Target, threonylcarbamoyl-AMP synthase from Gammaproteobacteria: MQSTLLRRAAHVLLKGGVIAYPTEGVYGLGCLPDYHESVQHILNLKGRSQSAGLILIAPDSDQLLDWIAPTKTELKRLNSNTDHPMTWLVTAHEHTPGWLTGGRNTLAVRVTRHPIAAALCREAGSPLVSTSANRSGRPPARTALQARRWLGSELDTVVAGPLSDAPGPSEIRMAQDNRVIRAAAGTISR

Starting minibinder, 65 residues: MKLTKNQWDVIELLREGEYIRAAYVNKGIPTKEFIDKMEEVAAFIKVKLAKIEEAIENGDDDDED

Predicted complex (target, then binder):
């Protein structure tokens, strides 16, 4: 049953659908990065500027290579084992659209170990856009029921499943030099 | 098997119910929380079943998904 539901969700994604799905810390909104209109739908739903950029998640760095052009240093960091979810700003591939990068030369990417999120990427054969599942100014969904209640009219499906044990959004670092861009939730310094 | 979007939604809602049941039995979420969440699952399922019945009455079998 789980694999059937994941294949169905991947089919929805391949047709340009927008879904909610569990991640490490919160439910995410996702679509395939190839679908500009689907990305725009997510941004409109959240009241979020394109200039903010978006995260792509994947089960491994190989799935990201159409979207990033990492240096050896960046690739090593992207593939490193961390104790908590880590989002890396990695040199973008020259063809990666500005509406994913926010107009920057880097793309935010995360290798996810979340079993459902990783399986969705494998079934779709593509990384997924990932952003917290919330409307503008509202807290992100932490359960499938919250996602259905708050966002269900905007979504093509909601994939059920537990979160992992991250407390919230991931840390963001620059992959080339390891500089902190955004601290992990609950660790704000200064 | 080819199912409609609303039929797939019912199947996903049953899966959500299973996760809620497991949280109650294995993680010990409060009984009030379990009841509230299961009542919400049931409410969503009821809405979806009504839509499925309406589609049957109208002869609509052209679900795209």
């Amino acid at each position: 049953m789980q694999s059937t539901l994941l294949r169905r969700a991947a089919h929805v994604l391949l047709k340009g659908g927008v879904i909610a799905y569990p991640t490490e810390g919160v439910y995410g909104l996702g679509c395939l990065p190839d679908y500009h209109e689907s990305v725009q739908h997510i941004l409109n739903l959240k009241g979020r500027s394109q200039s903010a950029g978006l995260i792509l998640i994947a089960p491994d760095s190989d799935q990201l290579l159409d979207w990033i052009a990492p240096t050896k240093t960046e690739l090593k960091r992207l593939n490193s084992n961390t104790d908590h979810p880590m989002t890396w700003l990695v040199t973008a591939h020259e063809h990666t659209p500005g509406w994913l990068t926010g107009g920057r030369n880097t793309l935010a990417v995360r290798v996810t170990r979340h079993p459902i999120a990783a399986a969705l990427c494998r079934e779709a054969g593509s990384p997924l856009v990932s952003t917290s599942a919330n409307r503008s100014g509202r807290p992100p969904a932490r359960t499938a029921l919250q996602a259905r209640r708050w966002l269900g009219s905007e979504l093509d499906t909601v994939v059920a499943g537990p979160l992992s044990d991250a407390p919230g959004p991931s840390e963001i670092r620059m992959a080339q030099d390891n500089r902190v861009i955004r601290a992990a939730a609950g660790t704000i310094s200064r | 098997m080819k199912l409609t979007k609303n039929q797939w939604d019912v199947i996903e809602l049953l899966r959500e119910g299973e996760y809620i049941r497991a949280a109650y039995v294995n993680k010990g979420i409060p009984t009030k929380e379990f009841i509230d969440k299961m009542e919400e699952v049931a409410a969503f399922i009821k809405v979806k079943l009504a839509k499925i019945e309406e589609a049957i009455e109208n002869g609509d079998d052209d679900d795209e998904d």

The site combines the target's N-terminal helix (Q2, T4, L5, R8), a later helix (A144, L145, R148, R149) and the loop from L155 to P162. Binder helix 1 reaches all three, while binder helix 2 lies against the later target helix. Every structure and outcome here comes from computation, with no affinity measured. Edits are always in the binder, and target residues are marked as such.

How does the starting design respond to D9V/E16A in helix 1?

Result: The pair is predicted to destabilize the complex severely, leaving no reliable binding pose. E16 lay against target A144 and A160 and formed a salt bridge with target R148, which D9 also grazed. Removing two acids near that arginine is a plausible cause, though their effects cannot be separated.

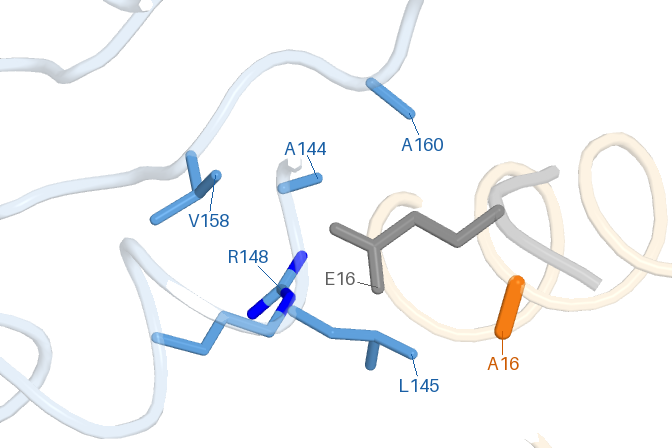
E16A on the earlier pose near target A144, R148 and A160, with the old side chain gray, the new one orange and target residues blue. The close-ups each come from a single predicted structure, whose polar contacts are dashed; a bond that most other predictions lack is treated as absent in the text.

What happens with W8Y/K37L, one edit in each helix?

Result: This design is far inferior by the score and cannot be placed with confidence. W8 covered target T4, L5 and R8, and K37 rested on target L145. Tyrosine's smaller ring and leucine's shorter reach could each weaken that packing.

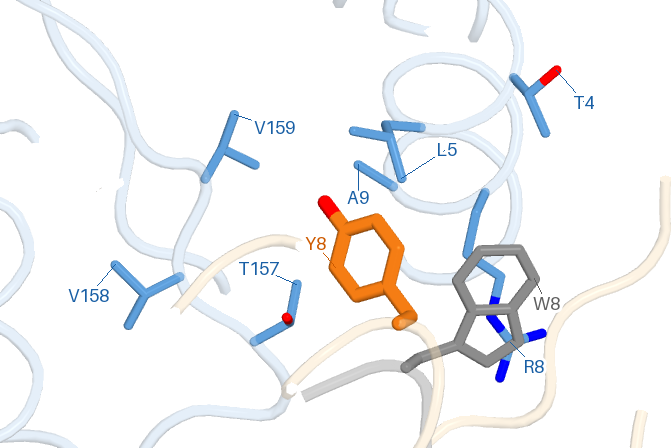
W8Y beside target T4, L5 and R8.

How does R15I/E57A fare?

Result: The score is essentially unchanged, so the starting design stays. In helix 1, I15 keeps the arginine's packing against target L5 and A160 but loses its hydrogen bond to target Q2, and E16 slips off target A160. Position 57 makes no lasting contact. Nonpolar packing may be enough at position 15.

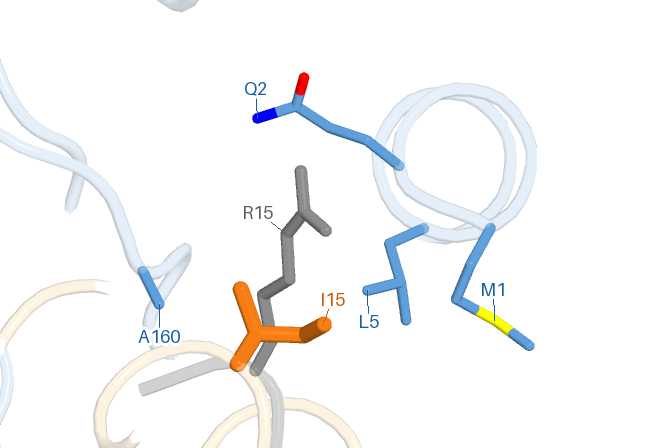
R15I among target M1, Q2, L5 and A160.

What does K37L/V47A do in helix 2?

Result: It is predicted to destabilize the complex. L37 only brushes target L145, where the longer lysine packed, and R15 loses contact with target L5. Position 47 has no steady partner on the target, although an indirect effect remains possible.

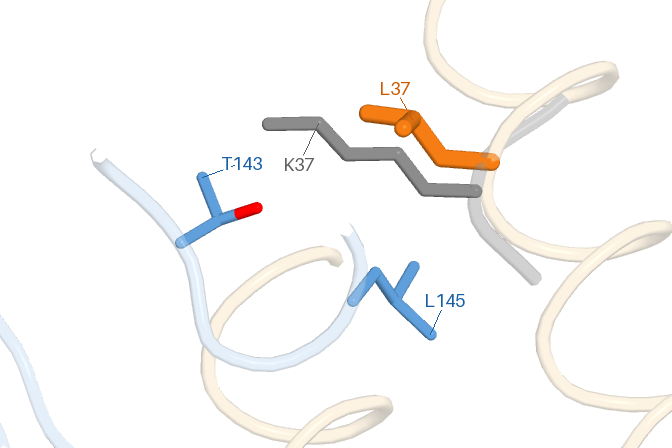
K37L near target T143 and L145.

What if the binder's tail carries E64F/D65P?

Result: The design is inferior by the score. D65 formed a salt bridge with target R8, and E64 skimmed target K15, whereas neither replacement holds a contact. The bridge from E16 to target R148 also disappears. An acidic tail appears to suit this basic patch.

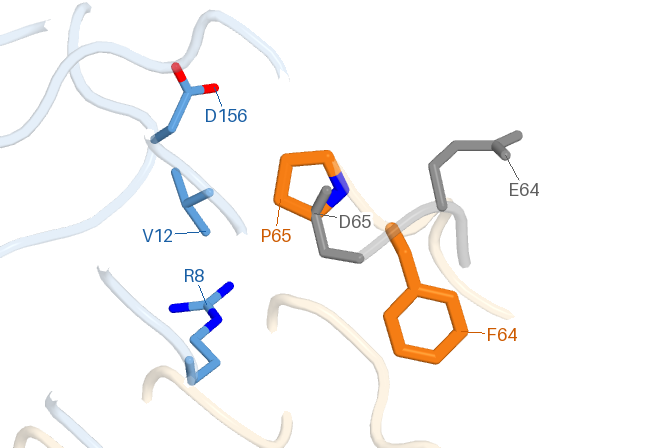
E64F/D65P near target R8, V12 and D156, with the old binder laid onto the new pose.

How does R15Y/E16D in helix 1 compare?

Result: Strong destabilization is predicted, with no dependable pose. Aspartate keeps the charge of E16 but is one carbon shorter, and may fail to span target A144, R148 and A160. A rigid ring at position 15 might also fit poorly beside target Q2 and L5.

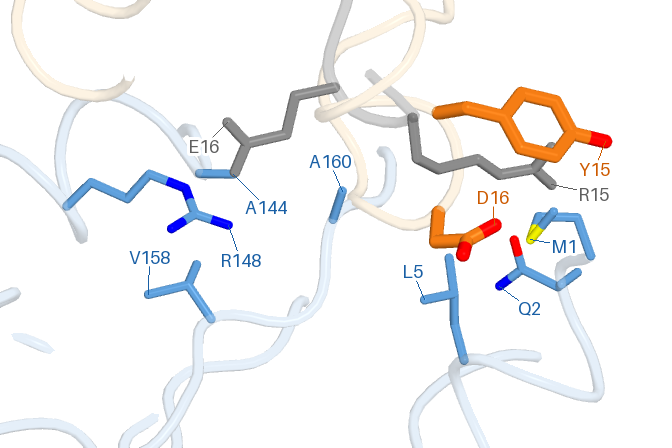
R15Y/E16D on the earlier pose, with target Q2, L5, A144, R148 and A160.

What is the effect of I11L/V47E?

Result: The pair is predicted to stabilize the complex, and this becomes the best design so far. The contacts do not explain why: L11 in helix 1 touches target L5 more lightly than isoleucine did, and position 47 in helix 2 still has no steady contact. Both edits carry forward.

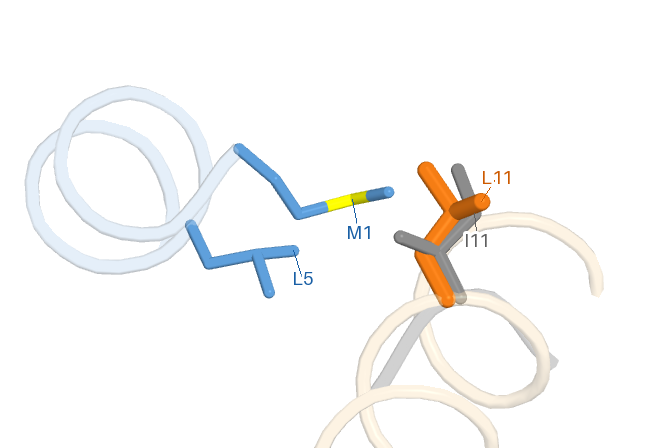
I11L beside target M1 and L5.

What follows from adding L11R/L13F?

Result: The design is far inferior by the score to the best design so far, and its pose is uncertain. R11 brings a charge close to nonpolar target L5, while F13 puts a bulkier ring where leucine met target R148. Either could disturb the seating of helix 1.

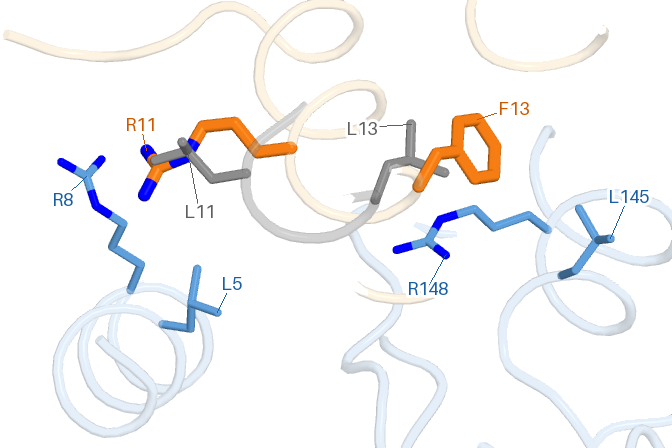
L11R/L13F with target L5, R8, L145 and R148.

How does a design with R15L/D65P perform?

Result: It is superior by the score and becomes the best design so far. R15 lay against target L5 and A160; leucine keeps both and adds target M1 and Q2, although E16 loses target A160. Proline gives up what had become faint tail contacts with target R8 and K15. The broader packing of L15 may explain the gain, but that edit is not tested alone.

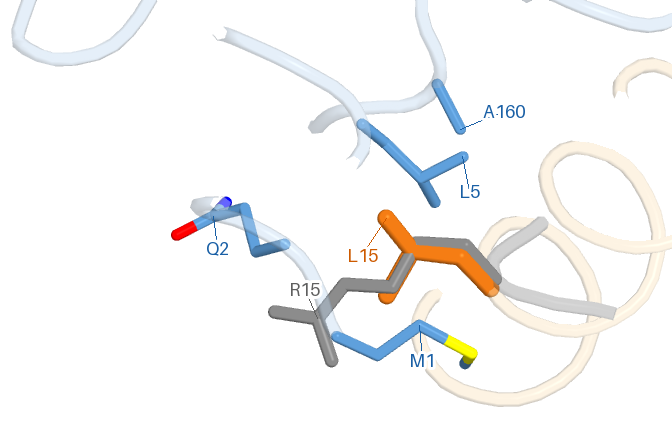
R15L among target M1, Q2, L5 and A160.

What about E12A/K27Q, both in helix 1?

Result: These edits are predicted to destabilize the complex greatly, and no clear pose emerges. E12 leaned on target L5 and hydrogen-bonded to the backbone of target A160, a bond that alanine's side chain cannot make. K27 had no steady contact, so suspicion falls mainly on position 12.

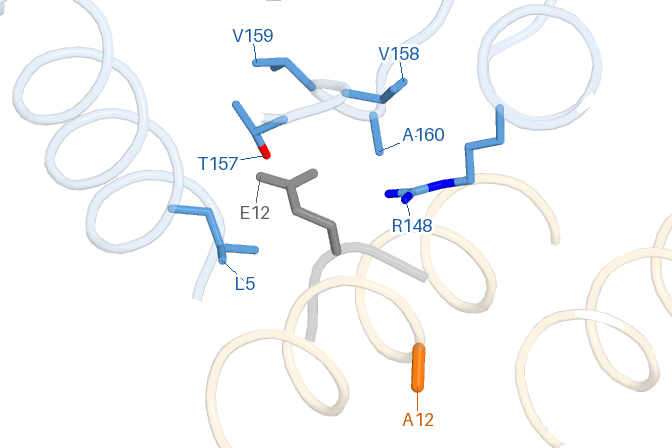
E12A on the earlier pose, near target L5, V159 and A160.

And the two methionines of E12M/F44M?

Result: By the score this design is far inferior, with no trustworthy placement. Methionine has roughly glutamate's length but lacks the carboxylate that bonded to the target A160 backbone. In helix 2, it replaces an aromatic ring that spanned target L145, R148 and R149. Both losses may matter.

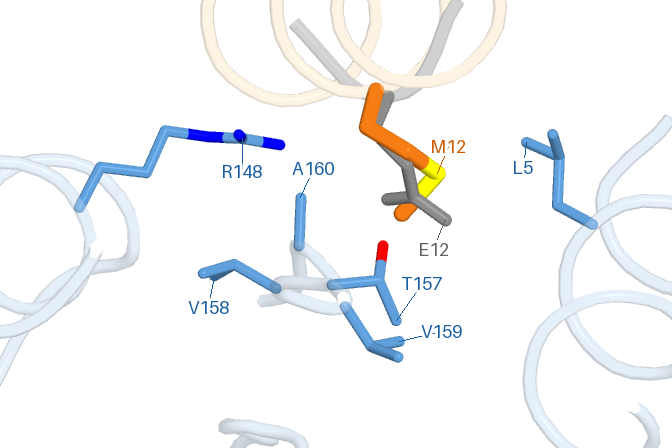
E12M near target L5, R148 and A160.

Where does L11G/E16M lead?

Result: The prediction is a large destabilization and an unresolved pose. In the best design so far, L11 sits against target L5, and E16 against target A144 and L145. Glycine removes a side chain and tends to loosen helices, while methionine removes an acid near target R148.

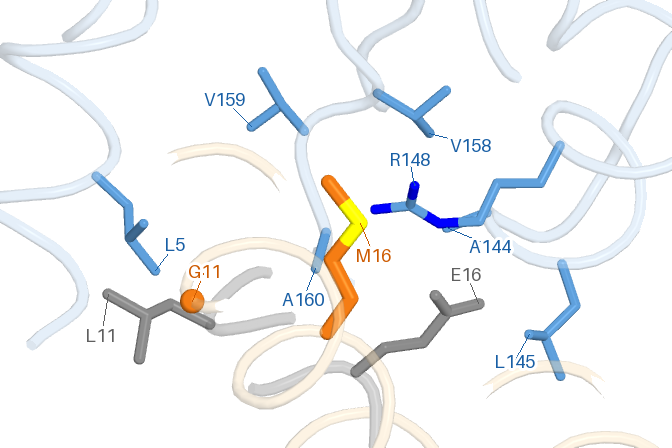
L11G/E16M on the earlier pose, with target L5, A144, L145 and R148.

What does R21A/P65D change?

Result: It is predicted to stabilize the complex, and both edits join the best design so far. The restored D65 makes a backbone hydrogen bond with target R8, where proline had no steady contact. Elsewhere, D9 gains a salt bridge to target R148 and E16 a hydrogen bond to the target G161 backbone. Position 21 in helix 1 holds no contact either way, so any contribution from it is probably indirect.

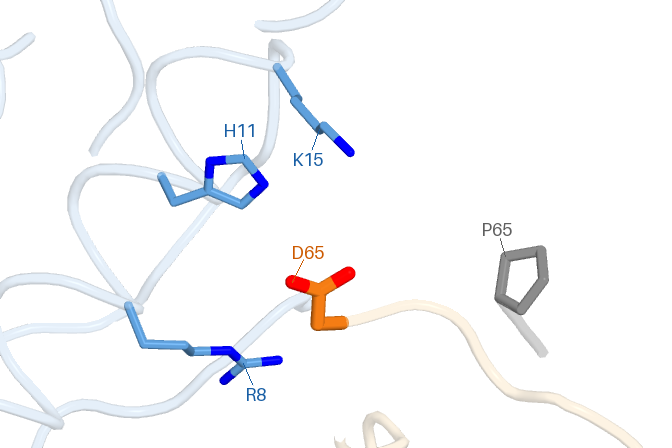
P65D near target R8, H11 and K15, with the old binder laid onto the new pose.

How does Q7E/K37M compare?

Result: It is about level by the score and is not kept. M37 has only a glancing contact with target L145, where lysine packed, while L11 settles against target L5. Position 7 in helix 1 has no lasting contact before or after.

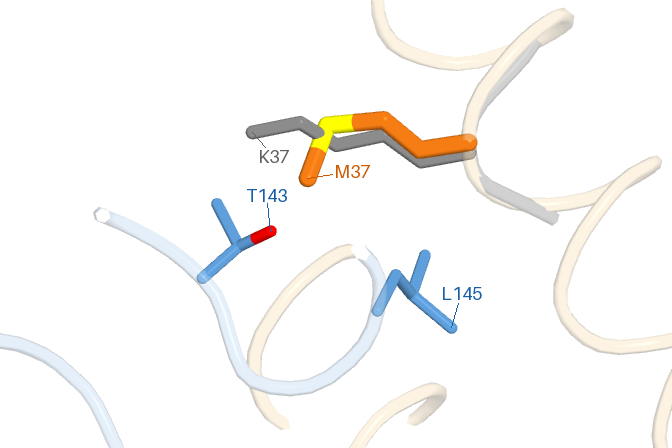
K37M beside target T143 and L145.

What comes of Q7E/K32E?

Result: Predicted stability hardly moves, and the best design so far stands. Neither position 7 nor position 32, in helix 2, engages the target steadily, which may be why the added negative charge is tolerated.

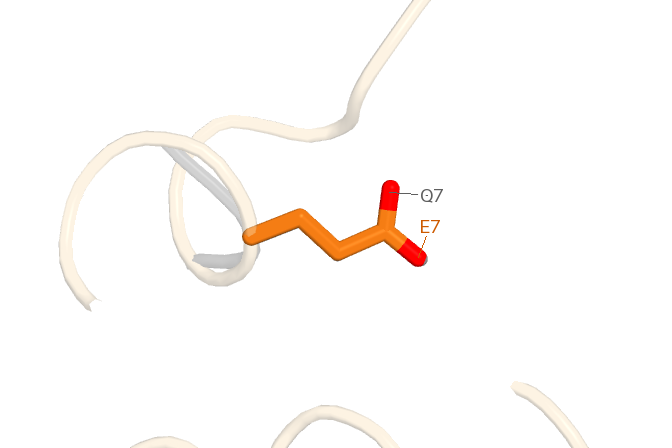
Q7E, with no target residue close enough to be drawn.

How does helix 2 take K37M/E39K?

Result: The design is far inferior by the score and has no convincing pose. It replaces the lysine lying on target L145 and reverses a charge that had no steady target contact. Since K37M is tolerated alongside Q7E, the cause may be E39K or the combination.

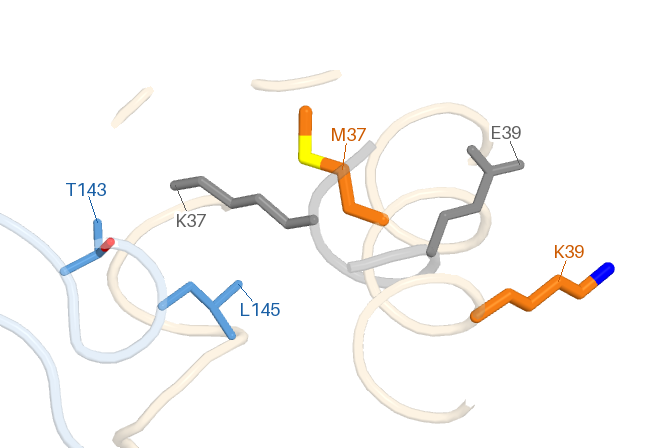
K37M/E39K on the earlier pose, near target T143 and L145.

What happens when the pair is K32E/K37M?

Result: This combination is predicted to destabilize the complex sharply, leaving its pose in doubt. Each edit is tolerated with Q7E, and only K37 had a steady contact, with target L145. The contacts do not explain the difference; the cost of replacing K37 seems to depend on the rest of the binder.

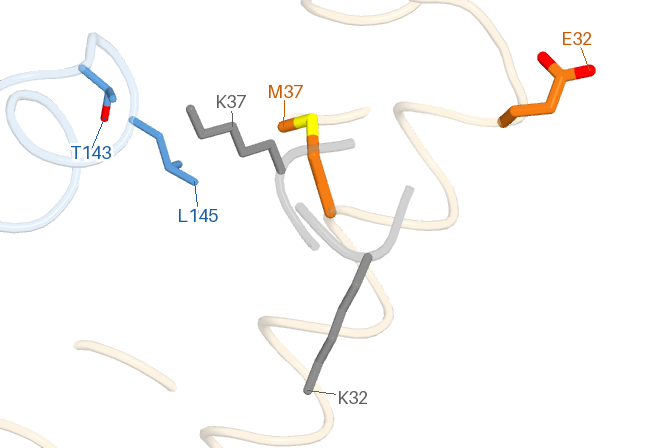
K32E/K37M with target T143 and L145.

How does T4S/K37Q fare?

Result: It proves far inferior by the score, without a reliable pose. The binder's T4, in the loop before helix 1, had no steady contact. Glutamine offers target L145 a shorter hydrocarbon stretch than K37 did and also removes a charge, but its effect is not isolated.

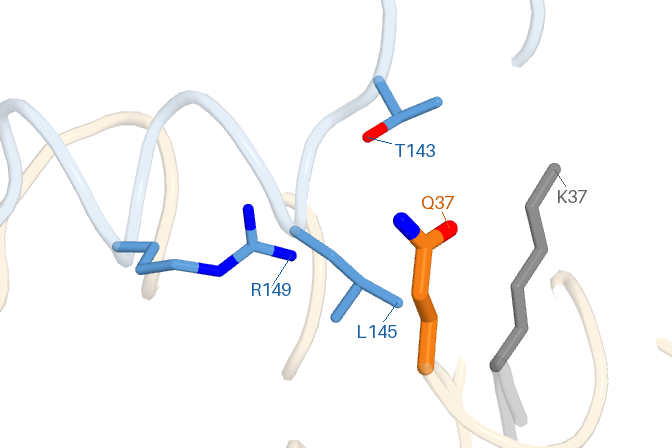
K37Q on the earlier pose, near target T143, L145 and R149.

The best design overall carries I11L/R15L/R21A/V47E, has a confidently predicted interface and is far superior to the start by the score: MKLTKNQWDVLELLLEGEYIAAAYVNKGIPTKEFIDKMEEVAAFIKEKLAKIEEAIENGDDDDED

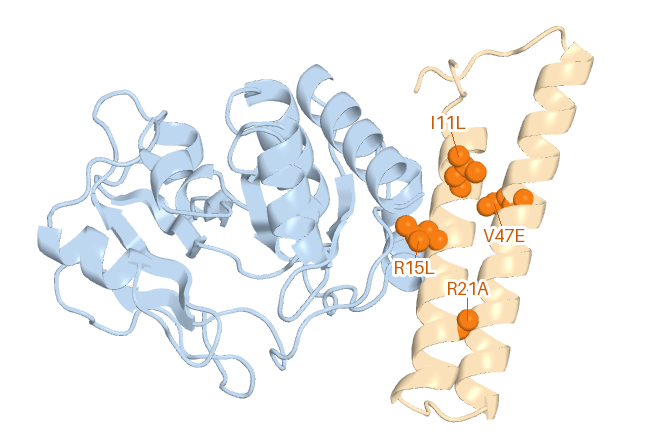
The final complex, with the target pale blue, the binder pale orange and side chains that differ from the start as orange spheres.

The predictions favor a binder whose first helix combines nonpolar packing with well-placed acids. W8 covers target T4, L5 and R8, and an aliphatic residue, here leucine, suits position 15 between target L5 and A160. Y19 lies along target A160 to P162 and hydrogen-bonds to target Q2, while K5 and L13 rest on target D156 and R148, respectively. Glutamates at 12 and 16 reach the backbone of target A160 and G161, and D9 pairs with target R148.

On helix 2, the favored arrangement surrounds target L145 with K37, E40, V41 and aromatic F44, and E40 also bridges to target R149. In the tail, D65 meets target R8.

The predictions argue against replacing E12 or E16, and suggest caution with shrinking W8 or F44, enlarging L13, or putting glycine or arginine at 11. Lysine is the safest choice at 37. Because every edit came with a partner, these preferences are inferences, and even positions away from the target need checking in combination.